Reshaping a nanobody interface against an MmcQ/YjbR family protein

This site asks a binder to cover aliphatic and aromatic side chains while also satisfying the lysines and glutamates among them, since burying a charge without a partner is costly. The target is an MmcQ/YjbR family DNA-binding protein from Bacteroidota, possibly a single domain of it, and the binder is a 114-residue nanobody. The structures and outcomes here are all computed, so each verdict comes from a prediction rather than an experiment.

Target sequence: MSSNDNFRQIALSFAETTEVPHFEKHAFRSNKKIFATLIEESGLGVALLSQAEQYIFCKTDEKNIYPVPNKWGLKGATYLIVKNISKKLLKEILETAYQLSLQPAPAKSK

Starting nanobody: DVQLQESGGGLVQAGGSLRLSCAASGSIYDFEILGWWRQAPGKEREFVARIIGMRIITLADSVKGRFTISIDSAENTLALQMNRLKPEDTAVYYCFAQGITSYWGQGTQVTVSS

Numbering is sequential along each chain and follows no antibody scheme. A script chooses the edits, making each mutant from the best design so far.

We begin with E32H/G53R. In CDR1, Glu32 forms a salt bridge with target Lys25 and lies against Ile39 and Tyr79, while in CDR2 the backbone of Gly53 hydrogen-bonds to target Tyr66. For this mutant, we'd expect binding to be far weaker than the starting design's. The nanobody can no longer be placed reliably, perhaps because of the lost charge, the bulk at 53, or both.

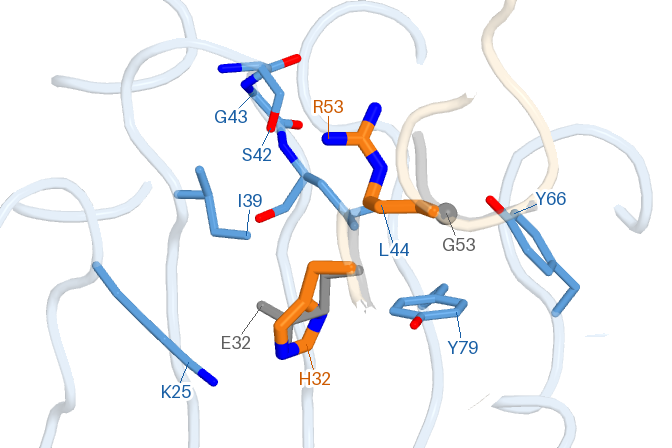
E32H/G53R laid onto the earlier pose near target Lys25, Tyr66 and Tyr79, with old side chains gray, new ones orange and target residues blue. The close-ups each come from a single predicted structure, whose polar contacts are dashed; the text goes by what most predictions agree on, which may be fewer bonds.

F31I/M54L/R55H changes Phe31, which grazes target Tyr79, and Met54, which rests on target Pro69. It also replaces Arg55, which lies on target Tyr66 and hydrogen-bonds to the backbone of Glu62 and Lys63. If tested, it should come out far behind the starting design. No dependable pose emerges, and histidine may be too short to reach arginine's partners.

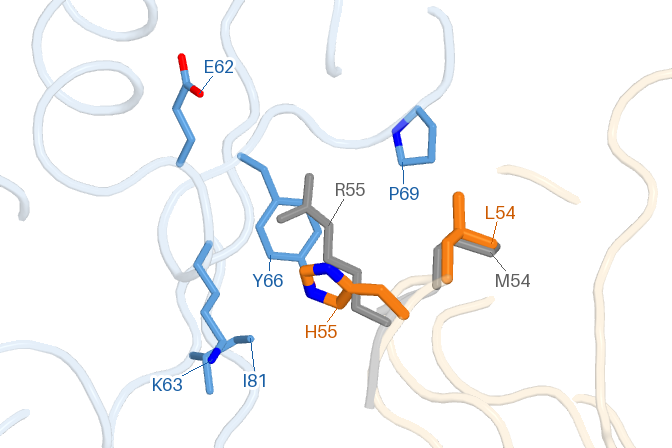
R55H and M54L on the earlier pose, with target Glu62, Lys63, Tyr66 and Pro69.

I52Q/G53E puts polar side chains in place of Ile52, which sits against target Ser42 and Leu44, and Gly53, the partner of target Tyr66. According to the structural model, this greatly decreases binding. The placement is uncertain, but crowding polar groups against target Leu44 could plausibly be costly.

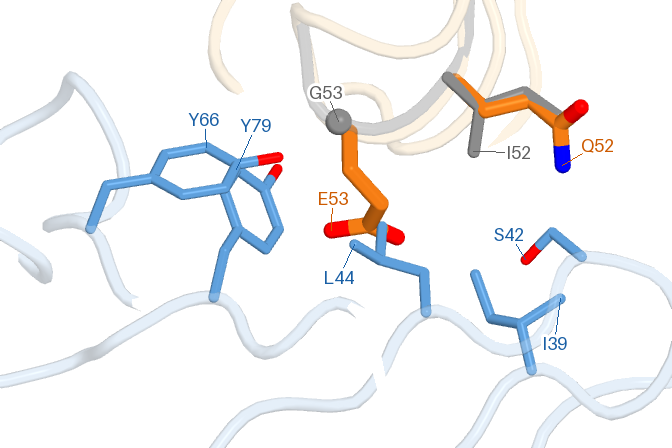
G53E and I52Q on the earlier pose, beside target Ser42, Leu44 and Tyr66.

G53Y/R55L/I100L alters Gly53 and Arg55, both in contact with target Tyr66, along with Ile100 in CDR3, which just reaches target His22. We'd expect much weaker binding than the starting design's. The complex is again poorly defined. Leucine cannot make arginine's side-chain hydrogen bonds, and tyrosine may not fit at 53.

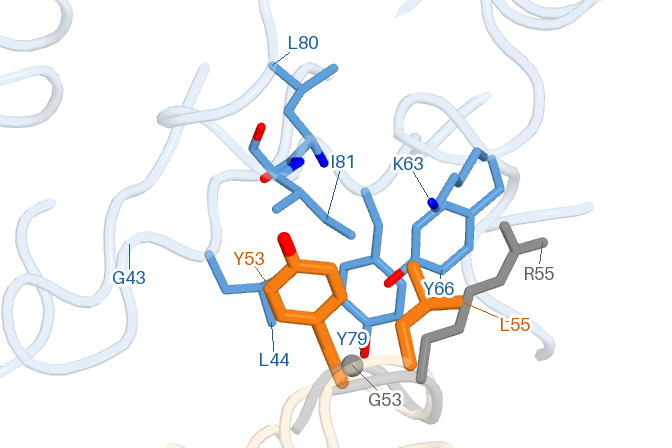
G53Y and R55L on the earlier pose, among target Leu44, Lys63, Tyr66 and Tyr79.

E32Q/R55V neutralizes the nanobody's partner for target Lys25 and shortens the residue that reaches the target backbone at Glu62 and Lys63. This mutant is predicted to come out behind the starting design. It has no trustworthy pose, so I can only suspect the loss of those polar interactions.

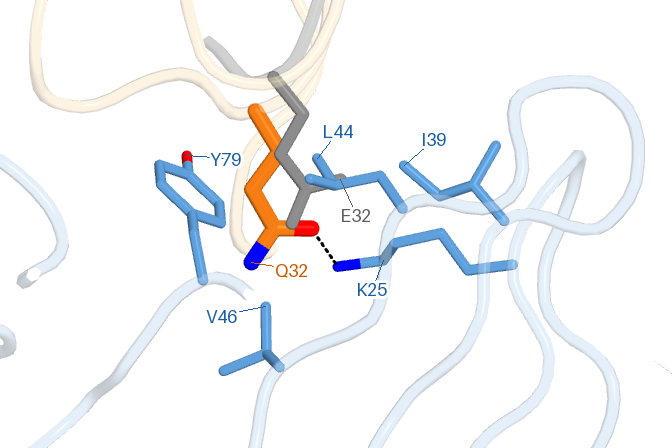
E32Q with target Lys25, Ile39, Leu44, Val46 and Tyr79.

E32D/I33V/I100M shortens the acid paired with target Lys25, trims Ile33, which has no steady contact, and puts a flexible side chain by target His22. According to the model, it increases binding, and all three edits are carried forward. Asp32 keeps the salt bridge, nestles against target Ile39, Leu44 and Tyr79, and gains a hydrogen bond to that tyrosine. Val33 brushes target Ser42, and Met100 brushes target His22 and Phe23. A better placed carboxylate is an attractive explanation, though no mutant isolates it.

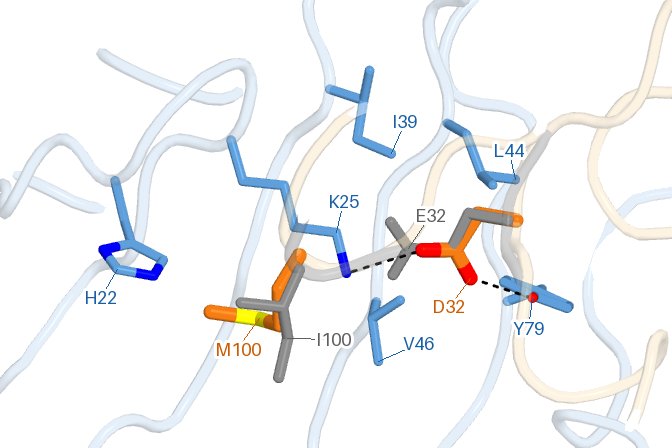
E32D and I100M with target His22, Lys25, Ile39 and Tyr79.

F31I/S102K removes the ring that grazes target Tyr79 and replaces Ser102 in CDR3, which hydrogen-bonds to target Glu24. We'd expect binding to be weaker than that of the best design so far. Ile31 still skims the tyrosine, and Lys102 lies against Glu24 and forms a salt bridge, so the contacts don't explain the loss. An exposed ion pair may gain too little to offset a cost from isoleucine.

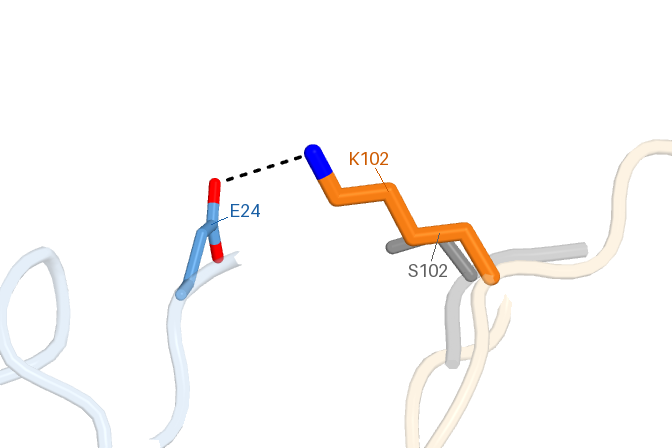
S102K beside target Glu24.

I56L/T101V changes Ile56, which leans on target Ile81, and Thr101, which leans on target Phe23. If tested, it should come out about level with the best design so far, and neither edit is kept. Val101 maintains the Phe23 contact, suggesting that the threonine hydroxyl matters little, while Leu56 only glances off target Ile81 and Lys83.

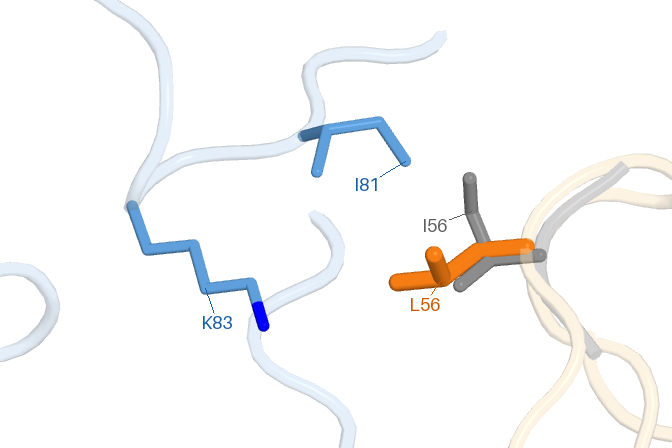
I56L beside target Ile81 and Lys83.

I56V/S102N trims the side chain on target Ile81 and swaps the hydroxyl bonded to target Glu24 for an amide. The model predicts increased binding, and both edits are carried forward. Val56 stays seated on Ile81, and Asn102 lies against Glu24 without serine's hydrogen bond. A closer fit at either position could be responsible.

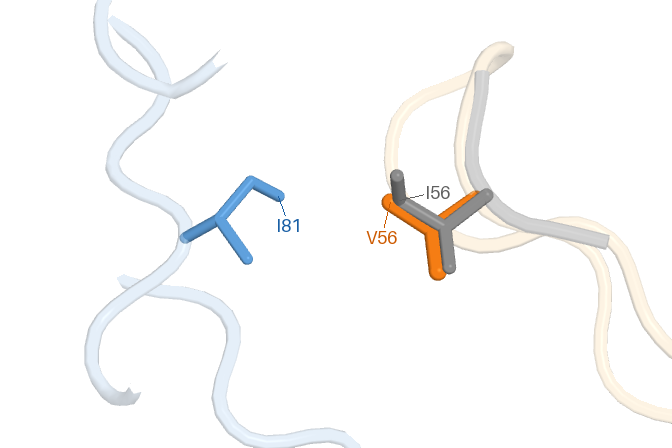
I56V beside target Ile81.

M100I/N102S restores the starting residues where Met100 brushes target His22 and Phe23 and Asn102 meets target Glu24. We'd expect weaker binding than that of the best design so far. Yet Ile100 sits more firmly on both rings and Ser102 regains its hydrogen bond. The contacts don't account for this, but Met100, Asn102 or both appear to contribute.

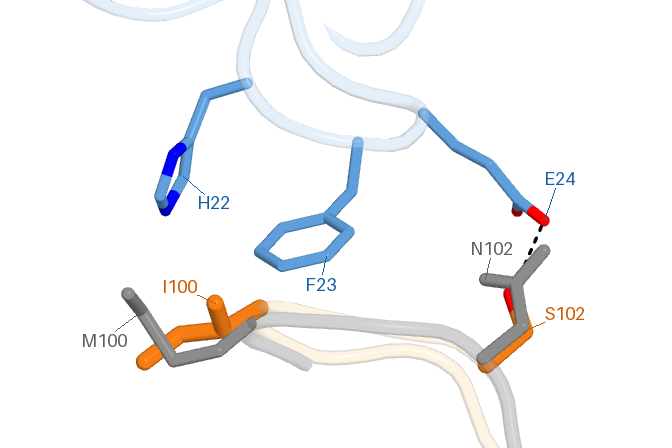
M100I/N102S with target His22, Phe23 and Glu24.

Y29F/G53A takes the hydroxyl off Tyr29, which rests on target Pro69, and adds a methyl to Gly53, beside target Tyr66. It is predicted to fall behind the best design so far. Phe29 still covers the proline. Ala53 keeps its backbone hydrogen bond and presses against target Leu44, Tyr66 and Tyr79, but nanobody Arg55 loses its bond to the backbone of target Lys63. This suggests that even a methyl can nudge CDR2 out of position.

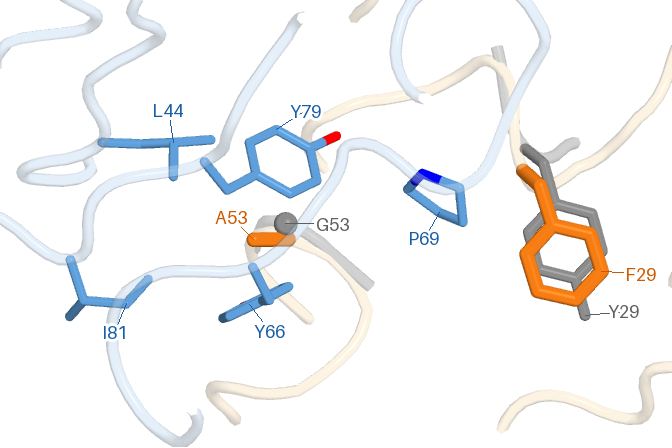
G53A and Y29F with target Leu44, Tyr66, Pro69 and Tyr79.

I52V/G53K shortens the residue on target Ser42 and Leu44 and puts a long cation where glycine meets target Tyr66. According to the model, binding decreases sharply. There is no reliable pose to inspect, but if a methyl crowds position 53, lysine would probably be much harder to house.

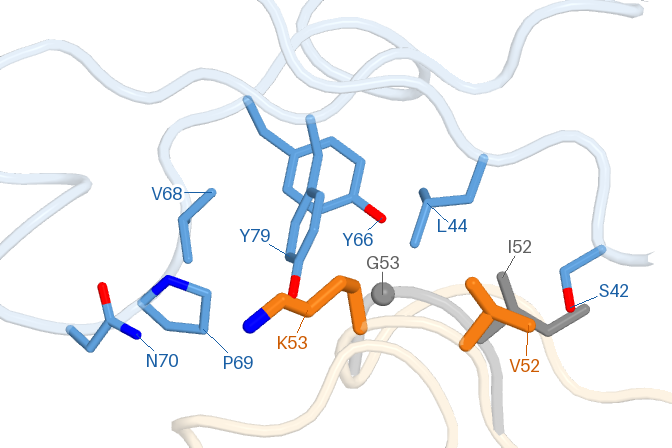
G53K and I52V on the earlier pose, near target Ser42, Leu44, Tyr66 and Tyr79.

G53V/M54I puts adjacent beta-branched residues where the nanobody meets target Tyr66 and Pro69. We'd expect far weaker binding than that of the best design so far. No convincing complex forms in the model. Besides adding bulk at 53, branching may deny the loop a backbone shape that glycine allows.

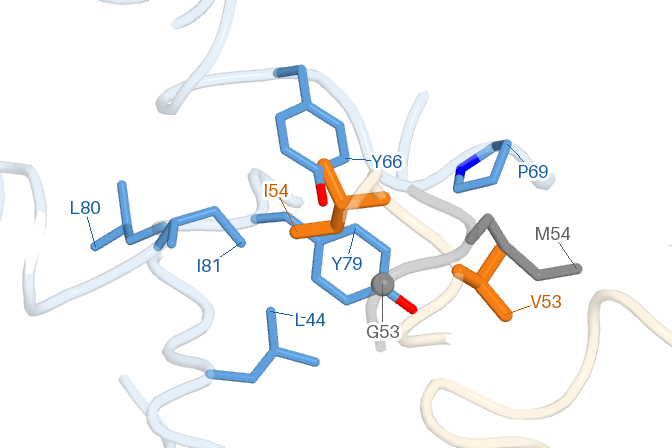
G53V/M54I on the earlier pose, near target Leu44, Tyr66, Pro69 and Tyr79.

R50F/R55G/G99S replaces Arg50, which lightly touches target Glu41 and Ser42, and Arg55, which engages target Glu62, Lys63 and Tyr66. It also changes Gly99, whose backbone hydrogen-bonds to target Lys25. If tested, it should come out far behind the best design so far. As in the other mutants lacking Arg55, the pose is unresolved, which implicates that arginine without clearing the accompanying edits.

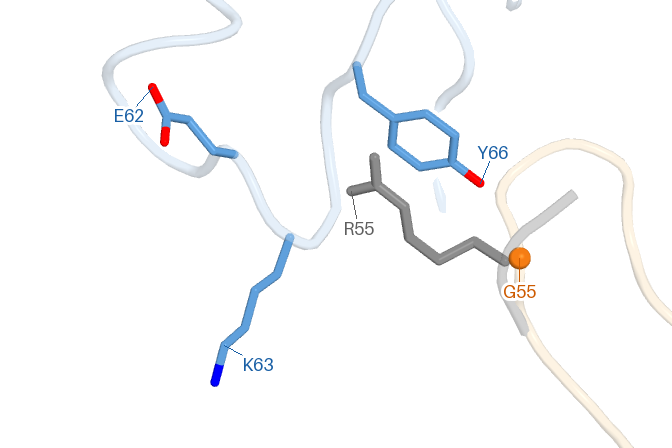
R55G on the earlier pose, with target Glu62, Lys63 and Tyr66.

F31I/N102G changes the ring near target Tyr79 and deletes the side chain lying against target Glu24. The model predicts a large decrease in binding. Ile31 still grazes the tyrosine, but Gly102 makes no lasting contact, and nanobody Gln98 comes away from target Ile39. Glycine may loosen CDR3, although isoleucine at 31 could share the blame.

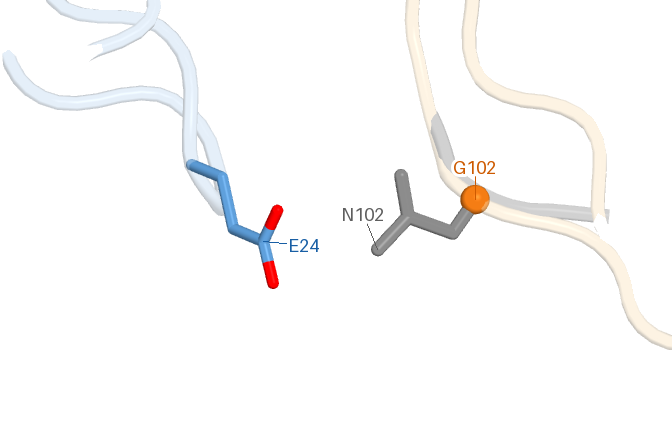
N102G beside target Glu24.

F31L/T58E puts leucine at that same marginal contact with target Tyr79 and an acid in place of Thr58, which has no steady partner. We'd expect stronger binding than that of the best design so far, and both edits are carried forward. Leu31 still only skims Tyr79, and Glu58 just reaches target Lys83. Charge attraction may help, but such faint contacts leave the cause open.

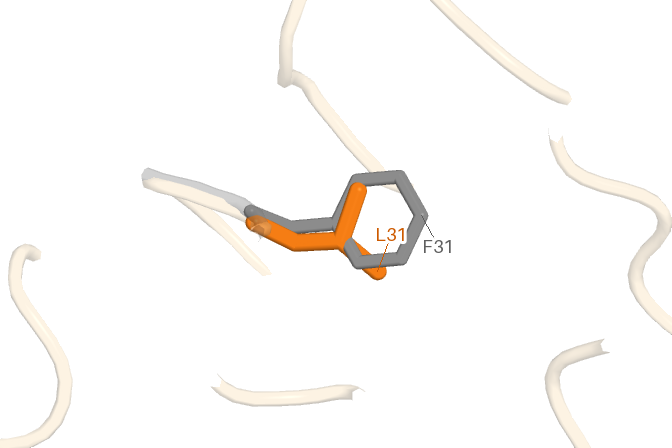
F31L, with no target residue close enough to be drawn.

Y29L/D32A/N102S replaces the ring on target Pro69, the carboxylate bonded to target Lys25 and Tyr79, and the amide against target Glu24. It is predicted to come out behind the best design so far. Ser102 hydrogen-bonds to Glu24, but Leu29 scarcely reaches target Pro69 and Asn70, and Ala32 keeps only light contact with target Ile39, Leu44 and Tyr79. Losing the carboxylate's interactions is probably part of the cost.

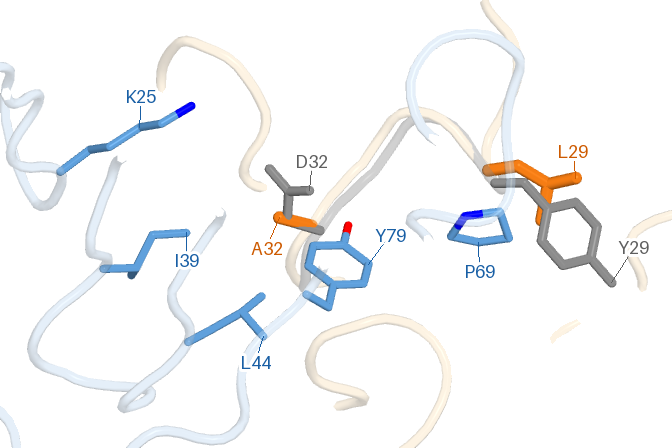
D32A and Y29L with target Lys25, Ile39, Pro69 and Tyr79.

The best design overall carries F31L/E32D/I33V/I56V/T58E/I100M/S102N. It is predicted to bind far better than the starting nanobody, with moderate confidence in the modelled interface.

Final nanobody: DVQLQESGGGLVQAGGSLRLSCAASGSIYDLDVLGWWRQAPGKEREFVARIIGMRVIELADSVKGRFTISIDSAENTLALQMNRLKPEDTAVYYCFAQGMTNYWGQGTQVTVSS

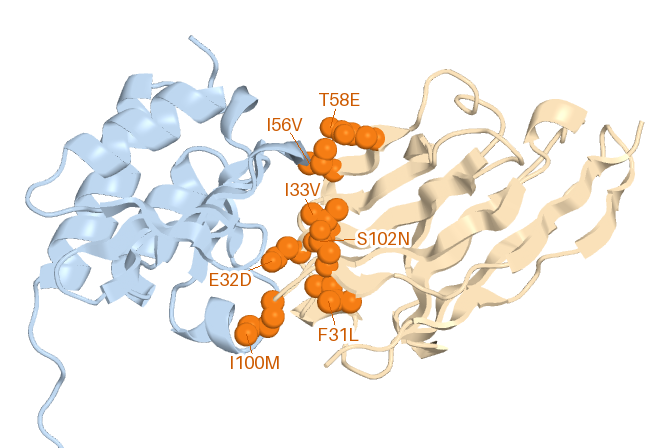
The final complex, with the target pale blue, the nanobody pale orange and side chains that differ from the start as orange spheres.

In CDR1, the predictions favor a short acid at 32 that pairs with target Lys25 and hydrogen-bonds to target Tyr79, supported by Tyr29 on target Pro69 and Asp30 bonded to target Asn70. In CDR2 they favor glycine at 53 against target Tyr66, and arginine at 55 to reach the target backbone at Glu62 and Lys63. Around these, hydrophobic Ile52, Met54 and Val56 cover target Leu44, Pro69 and Ile81, while Arg50 forms a salt bridge with target Glu41. In CDR3 they favor Met100 on target Phe23 together with Asn102 on target Glu24, with Gln98 bonded to that glutamate's backbone and resting on target Ile39.

The predictions disfavor mutants that add any side chain at 53, replace Arg55, remove the charge at 32, or carry isoleucine at 31 or glycine at 102. Because the edits always come in groups, each of these preferences is an inference. An extra salt bridge or tighter local packing does not by itself guarantee better predicted binding here, so judge each alongside the contacts the rest of the loop keeps.